The target is a bacterial DUF86 domain-containing protein: MPICAALLRGSEPLVDPSILLRRMSVIRHCLERLSSKEVLSEQEFLVDADAQDVVLRNLQVGVQAALDIALHVVRDENWQLPGASTGTFDILAQRNVISQDLADRLRLAVQMRNLLVHAYEAIDMRRVFRAYRDSAQDLDLFGKAIAQYFRL

The starting design is a 72-residue minibinder: SEELRRLEERLVRAQKEASKLDDRVEKAKARAIREGSEEAEEESERLMVELEEVTDEIIALIIALYRARQAQ

In silico complex, binder last:
């Protein structure tokens, strides 16, 4: 058995792996949908309503699933409770589940998702196109980090 | 145009609903963390499904408005 994050933790995890696996499958599905649109140029994306729908929907769903995983982990492991939902990624970084750089980028992804819900600023499809590949990469890194830490 | 106004009104209503649901989801997640109960977890998950449904409508409306503006 290779050395894994469990040796660094010093004890067995408390979180129910089935909760993590269900939400990780949501992230994986979102990544598959997002990757199907990576061949589009910016110009093609700006005129393709179906691609815009796929990207916006799967970014929002994937980001929410990542946040839900983080909250379940923090709760079930009895780690410090956050003051706000985006603070859970910082707790995961403090516990070396993810890097601080990844936690910072996921926090920004949550803020973008919140713009969709509140509509305080107009959504710019060019900004969506330019950001979504990086956001998808961050979701992929998050899912892999969770799987590695919890031996899933 | 009338179509643009209708889409904008629907978007505003959906965003108000999503904002209320988002507040409820935040509270339900905080309660689930604090209490750790299956009931609090189920409430959080139910509210998340409702928010996803409203968010799907919001995304469709944003795209419809974007297309309608390009058609003028």
């Amino acid at each position: 058995m290779p050395i894994c994050a469990a040796l660094l933790r010093g004890s067995e995890p408390l979180v129910d792996p089935s909760i993590l696996l269900r939400r990780m499958s949501v992230i994986r599905h979102c990544l598959e949908r997002l990757s199907s649109k990576e061949v589009l140029s910016e110009q093609e994306f700006l005129v393709d309503a179906d691609a815009q729908d796929v990207v916006l929907r799967n970014l929002q769903v994937g980001v929410q699933a990542a946040l839900d995983i983080a909250l379940h982990v923090v709760r079930d492991e009895n780690w410090q409770l956050p003051g706000a939902s985006t603070g859970t990624f910082d707790i995961l970084a403090q516990r070396n589940v993810i890097s601080q750089d990844l936690a910072d980028r996921l926090r920004l992804a949550v803020q973008m998702r919140n713009l969709l819900v509140h509509a305080y600023e107009a959504i710019d499809m060019r900004r969506v196109f330019r950001a979504y590949r990086d956001s998808a990469q961050d979701l992929d890194l998050f899912g892999k980090a969770i799987a590695q830490y919890f031996r899933l | 145009s009338e179509e643009l106004r209708r889409l904008e009104e629907r978007l505003v209503r959906a965003q108000k609903e999503a904002s209320k649901l988002d507040d409820r989801v935040e509270k339900a997640k905080a309660r689930a963390i604090r209490e750790g109960s299956e009931e609090a977890e189920e409430e959080s998950e139910r509210l998340m499904v409702e928010l996803e449904e409203v968010t799907d409508e919001i995304i469709a409306l944003i795209i419809a408005l974007y297309r309608a503006r390009q058609a003028q």

The binder lays two helices across a largely helical site. The first runs from the target's His118 and Ala119, past Arg113 and Ser85, to Leu71 and Arg75. The second returns from Arg75 along Gln64, Gln60 and Arg57 to a patch around Leu56, Ala49 and Met125. All structures and effects on binding described here are computed predictions, and none has been measured.

Each step mutates the parent sequence, meaning the best design so far. Mutated residues always belong to the binder.

## Step 1: A18V/Y66H

Ala18, in the first helix, grazes the target's Val117. Tyr66, in the second, hydrogen-bonds to the target's Leu46 backbone and lies against Gln52 and Met125. Evaluated together, the mutations are predicted neither to help nor to hurt binding, and the parent stays. Val18 rests on the target's Val117 and His118, and the binder's Ile58 also reaches Val117. His66 keeps the hydrogen bond and Met125 but loses Gln52, so gains and losses may cancel.

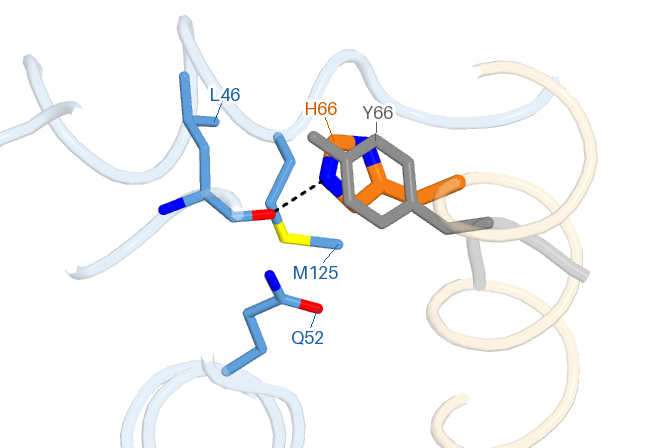
Y66H beside the target's Leu46, Gln52 and Met125, with the old side chain gray, the new one orange and target residues blue. Each close-up shows one of several predicted models, with close polar atoms joined by dashes; the text goes by what most predictions agree on, which may be fewer bonds.

## Step 2: G36W

Gly36, in the loop between the helices, has no lasting contact with the target. In mutant G36W, predicted binding is preserved, and the parent is unchanged. The tryptophan only brushes the target's Asn78, probably burying too little surface to matter.

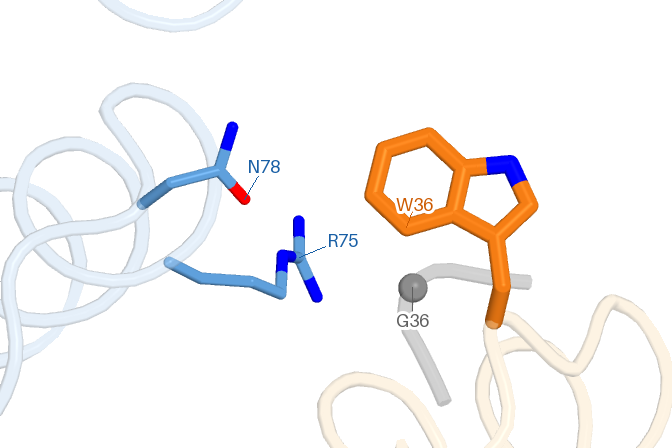
G36W with the target's Arg75 and Asn78.

## Step 3: A18D/I59Y

Ala18 sits at the edge of the target's Val117, while Ile59, in the second helix, packs against its Leu56 and Arg57. Bearing both substitutions, the binder is expected to bind less strongly, and the pair is dropped. No reliable binding mode emerges. A carboxylate beside valine and a bulky ring in a packed position are both plausible causes.

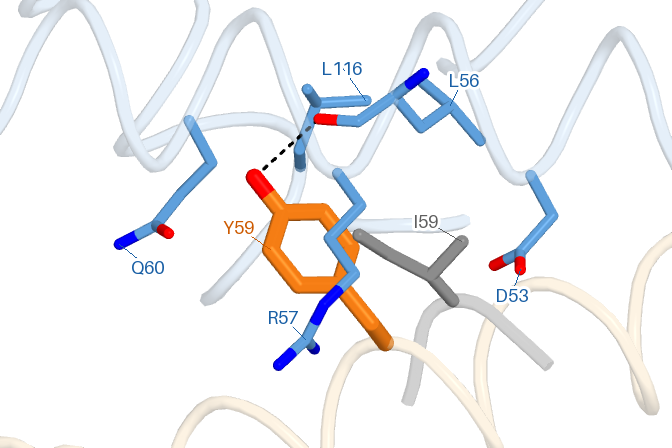
I59Y among the target's Asp53, Leu56, Arg57, Gln60 and Leu116.

## Step 4: Q15M/A32P

Both positions lie in the first helix, where Gln15 rests on the target's Ala119 and Ala32 makes no steady contact. Relative to the parent, Q15M/A32P weakens the predicted association and is discarded. The binder's placement becomes uncertain. Methionine lacks glutamine's hydrogen-bonding amide, and proline tends to break helices, so either could be responsible.

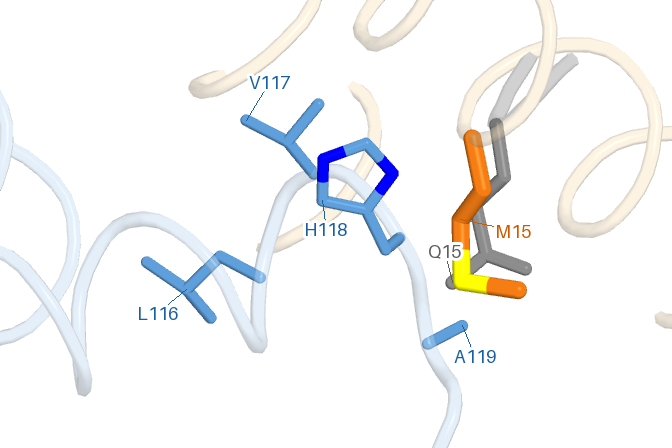
Q15M, laid onto the parent's pose, near the target's Leu116, Val117, His118 and Ala119.

## Step 5: Q15N

Here Gln15, which touches the target's Ala119, is mutated alone. If Q15N is applied, binding is predicted to go down, so glutamine stays. The complex has no well-defined arrangement. Asparagine keeps the amide but is one methylene shorter and less suited to a helix, which suggests that reach or helix stability matters here.

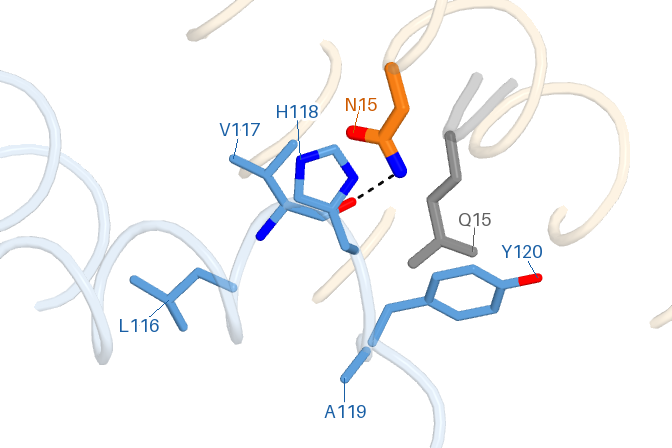
Q15N beside the target's stretch from Leu116 to Tyr120.

## Step 6: Q15K/E41D

This pair alters Gln15, next to the target's Ala119, and Glu41, which forms a salt bridge from the second helix to its Arg75. The mutations impair predicted binding and are not kept. The binder finds no dependable position. Lysine replaces a neutral amide with a charge, and aspartate shortens the reach toward Arg75, but their effects cannot be separated.

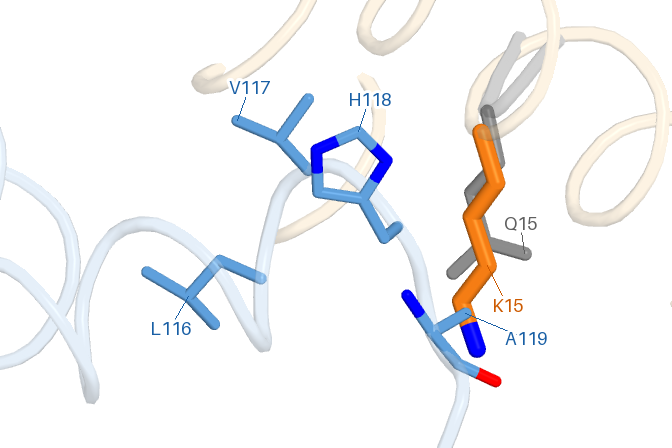
Q15K, laid onto the parent's pose, near the target's Leu116, Val117, His118 and Ala119.

## Step 7: E45Y

Glu45, in the second helix, has no steady partner on the target. On evaluation, E45Y is predicted to hurt binding, and the parent stands. The docking becomes uncertain, which the parent's contacts do not explain. The acid may complement nearby positive charge on the target.

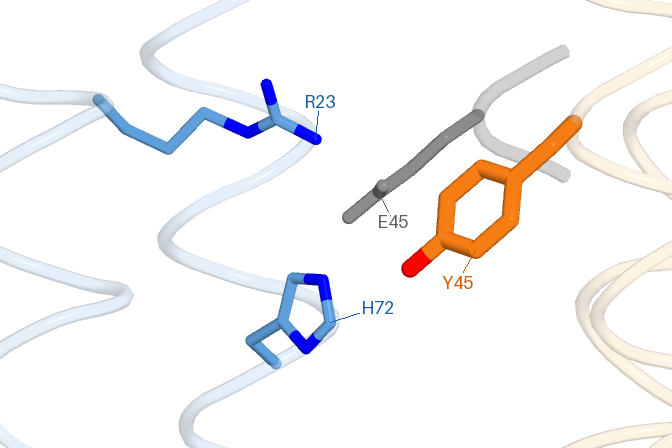
E45Y with the target's Arg23 and His72.

## Step 8: E45K/I62L

Glu45, still without a regular partner, changes along with Ile62, which packs against the target's Ile123 from the second helix. In this mutant, predicted binding is diminished, and neither change is retained. No trustworthy complex forms. Losing the acid at position 45 would fit both this result and E45Y, although leucine's different branching may contribute.

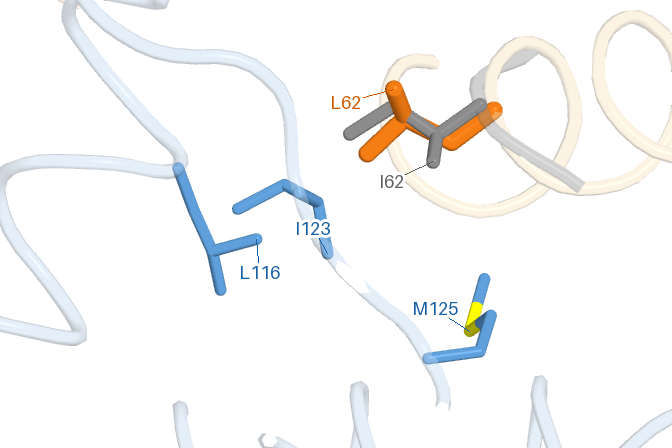
I62L, laid onto the parent's pose, near the target's Leu116, Ile123 and Met125.

## Step 9: I62L/I63Q

Ile62 touches the target's Ile123, and its neighbor Ile63 nestles among Ala49, Gln52, Asp53 and Leu56. With these substitutions, the binder is expected to bind less strongly, so both isoleucines remain. Its position is unresolved. Glutamine may be too polar for the enclosed site at 63, but I62L again prevents a clean attribution.

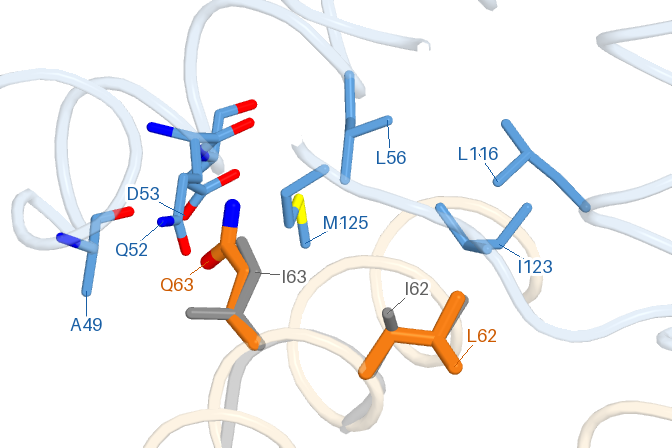
I62L/I63Q, laid onto the parent's pose, with target residues including Ala49, Gln52, Leu56 and Ile123.

## Step 10: Q15M/Y66W

Gln15 contacts the target's Ala119, while Tyr66 bonds to its Leu46 backbone and touches Gln52 and Met125. Compared with the parent, the pair weakens the computed association and is set aside. No convincing binding mode remains. Losing Gln15 could suffice, as the earlier variants suggest, though tryptophan might also crowd its site.

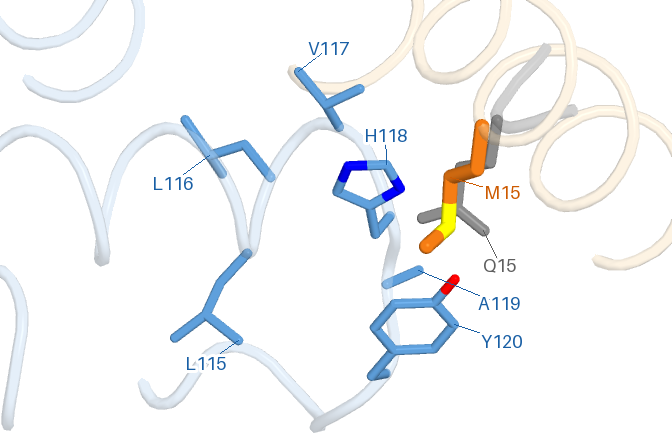
Q15M, laid onto the parent's pose, beside the target's stretch from Leu115 to Tyr120.

## Step 11: I62F/Y66N

Ile62 and Tyr66, a helical turn apart, cover the target's Ile123 and Met125, with Tyr66 also reaching Leu46 and Gln52. If both mutations are applied, predicted binding goes down, and the parent is retained. The model cannot place the binder reliably. Phenylalanine may be too large at 62, or asparagine too small to replace a ring at 66.

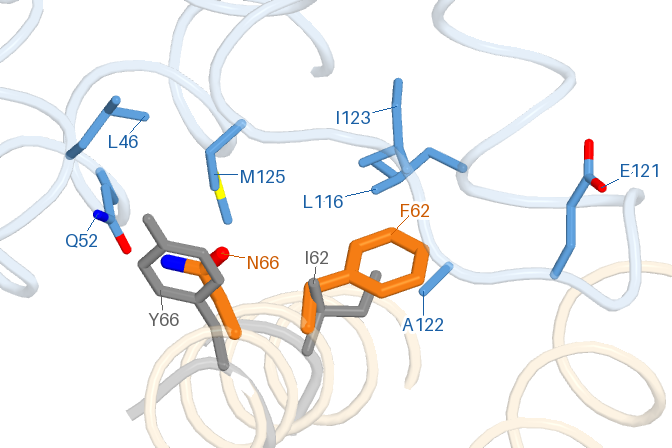
I62F/Y66N with target residues including Leu46, Gln52, Ile123 and Met125.

## Step 12: E41F

E41F alters the glutamate that pairs with the target's Arg75. The mutation improves predicted binding, and this design becomes the parent. Phe41 now packs against the same arginine. An exposed salt bridge often contributes little because water competes for both charges, whereas a ring can cover arginine's aliphatic stem and attract its cation. That may explain the advantage.

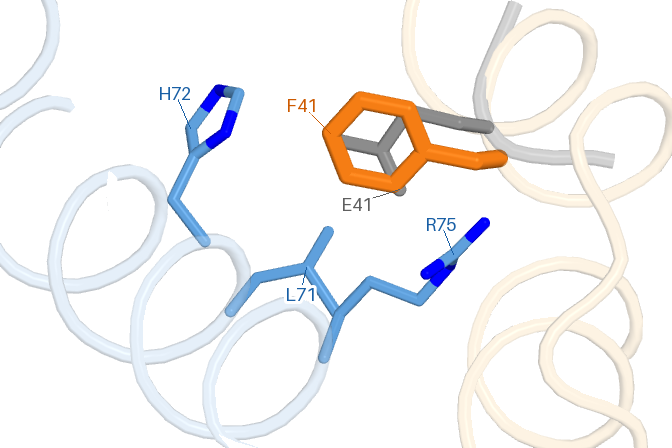
E41F with the target's Leu71, His72 and Arg75, the old binder laid onto the new pose.

## Step 13: A30M/T55V

Ala30, in the first helix, has no steady target contact, and Thr55, in the second, lies against the target's Gln60. Evaluated as a pair, the mutations are predicted to help binding greatly, and both are carried forward.

Met30 reaches the target's Pro82, Ala84 and Ser85. Val55, with a methyl in place of threonine's hydroxyl, keeps Gln60 and adds Val117. The binder's Gln15 also settles against Val117 and His118, and its Glu26 gains a hydrogen bond to the Ser85 backbone. Added nonpolar burial probably seats both helices better, though neither mutation can be credited alone.

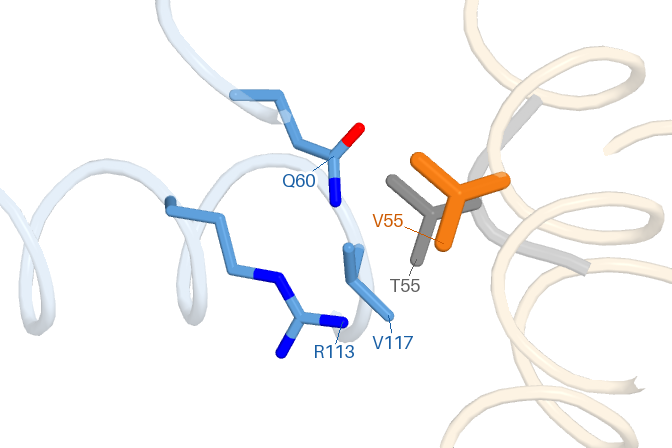
T55V with the target's Gln60, Arg113 and Val117.

## Step 14: E52N/I58V

In the second helix, Glu52 has no regular partner and Ile58 packs against the target's Val117. In mutant E52N/I58V, predicted binding is enhanced, making it the new parent.

Asn52 hydrogen-bonds to the target's Gln60, while the smaller Val58 only skims Leu116. The binder's Gln15 gains contact with Ala119, and its Asp22 with Val117. Its Ile62 trades Leu116 and Ile123 for Tyr120, and its Tyr66 loses the bond to Leu46. The benefit could come from the new amide pairing, from the repacking, or from both.

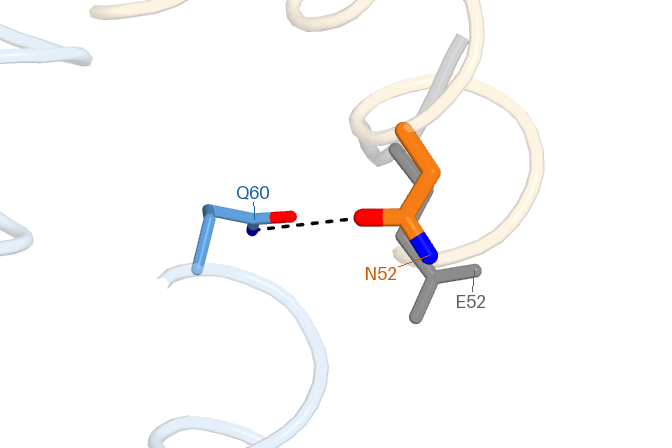
E52N with the target's Gln60.

## Step 15: Q15E/E26G

Gln15 now hydrogen-bonds to the target's backbone at Leu116 and Tyr120 and packs along Val117 to Tyr120. Glu26, also in the first helix, bonds to the target's Ser85, including its backbone. Bearing these substitutions, the binder is expected to bind far less strongly, and they are rejected.

Neither new residue holds a contact, and the binder shifts, its Ser19 losing packing on His118 and its Met30 leaving Ala84 and Ser85. Glutamate cannot donate a hydrogen bond as glutamine does, and glycine has no side chain, so two anchors probably disappear together.

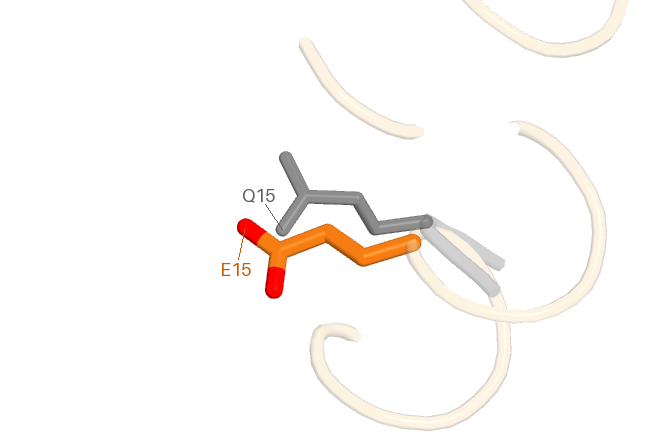
Q15E, with the old binder laid onto the new pose and no target residue close enough to be drawn.

## Step 16: S19D/S37A

Ser19, in the first helix, bonds to and packs against the target's His118. The backbone of Ser37, in the loop, bonds to the target's Arg75. Relative to the parent, the pair weakens the predicted association and is not adopted.

Asp19 keeps both interactions with His118, but Ala37 hardly reaches Arg75. The binder's Gln15 loses His118, Ala119 and its bond to Tyr120. These losses apparently outweigh the packing gained by its Val55 on Val117 and its Ile62 on Leu116.

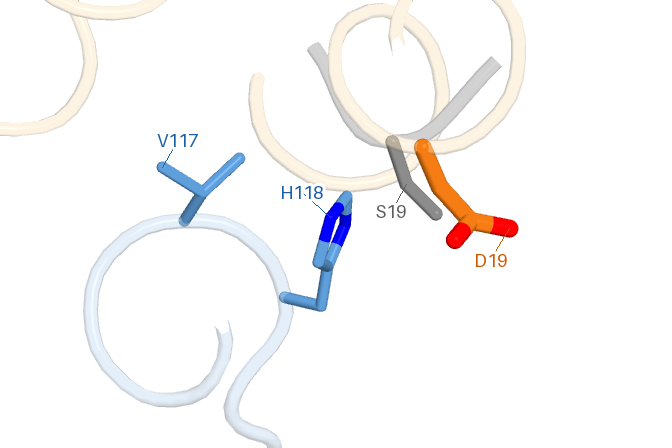
S19D with the target's Val117 and His118.

## Step 17: E8Q/E26R

Glu8, early in the first helix, grazes the target's Tyr120, while Glu26 bonds to its Ser85. If these mutations are applied, predicted binding falls sharply, so the parent stays.

Gln8 remains peripheral, but Arg26 finds no partner. The binder moves, pulling its Gln15 off the target's Val117, His118 and Ala119. Position 26 is the likelier cause, since arginine, like glycine, cannot accept hydrogen bonds as the carboxylate does, and it may also repel the target's Arg113.

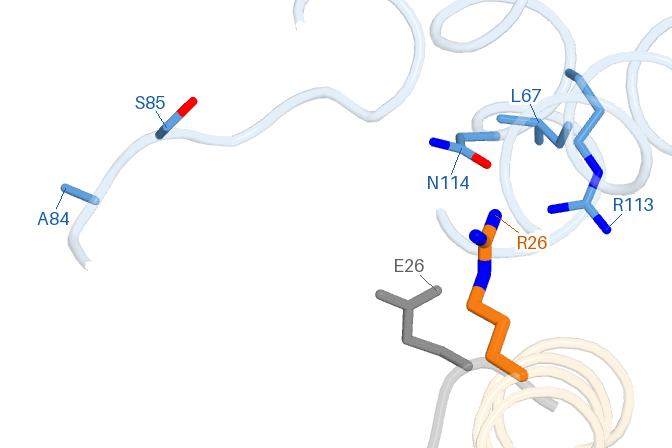
E26R with the target's Leu67, Ala84, Ser85, Arg113 and Asn114.

## Step 18: L65M

Leu65, late in the second helix, only just reaches the target's Tyr120. L65M does not appreciably move predicted binding, and the parent is kept. Met65 makes no lasting contact, the binder's Glu8 gains packing on Tyr120, and its Phe41 loses Leu71. Position 65 seems too peripheral for this exchange to matter.

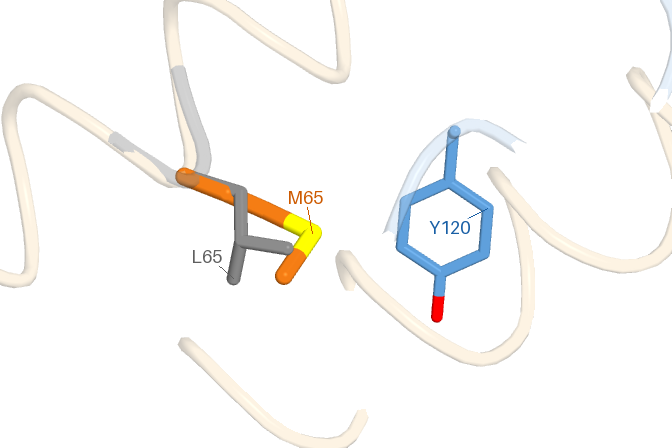
L65M with the target's Tyr120.

## What the target wants

The best design comes from step 14 and carries A30M/E41F/E52N/T55V/I58V: SEELRRLEERLVRAQKEASKLDDRVEKAKMRAIREGSEEAFEESERLMVELNEVVDEVIALIIALYRARQAQ

Its interface is modelled with confidence, and it is predicted to bind far better than the starting design.

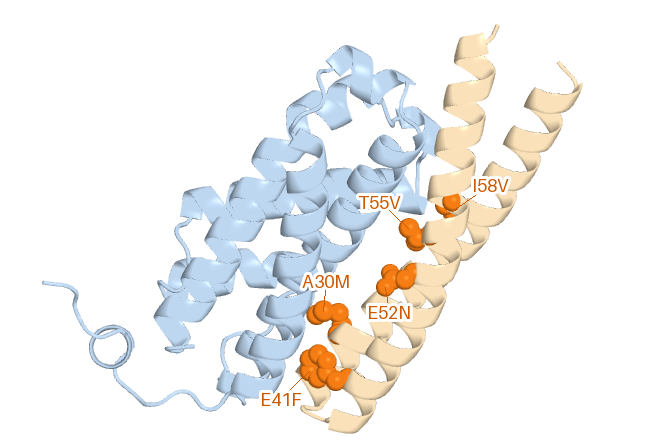
The final complex, with the target pale blue, the binder pale orange and the side chains that differ from the start as orange spheres.

On the binder's first helix, the predictions favor precise polar anchors: glutamine at 15 for the target's backbone at Leu116 and Tyr120, and glutamate at 26 for Ser85. Every variant replacing either fares worse, although only Q15N is tested alone. The binder's Ser19, Asp22 and Lys29 add polar contacts with His118, Arg113 and Asp68, respectively.

Around the target's Arg75 and Pro82, the predictions favor nonpolar cover. Phenylalanine at 41 helps by itself, and methionine at 30 helps in combination with valine at 55. Glutamate is preferred at 45, where it pairs with the target's Arg23 in the final model. Further along the second helix, the favored pattern is asparagine at 52 facing Gln60, valine at 58, isoleucines at 59, 62 and 63, and a ring at 66 against Met125, though this evidence comes from paired mutations.

The predictions argue against removing the acids at 26 and 45 or changing the length or charge of residue 15 and, less certainly, against bulky or polar replacements for those isoleucines. The substitutions at the fringe positions 36 and 65 offer no predicted gain.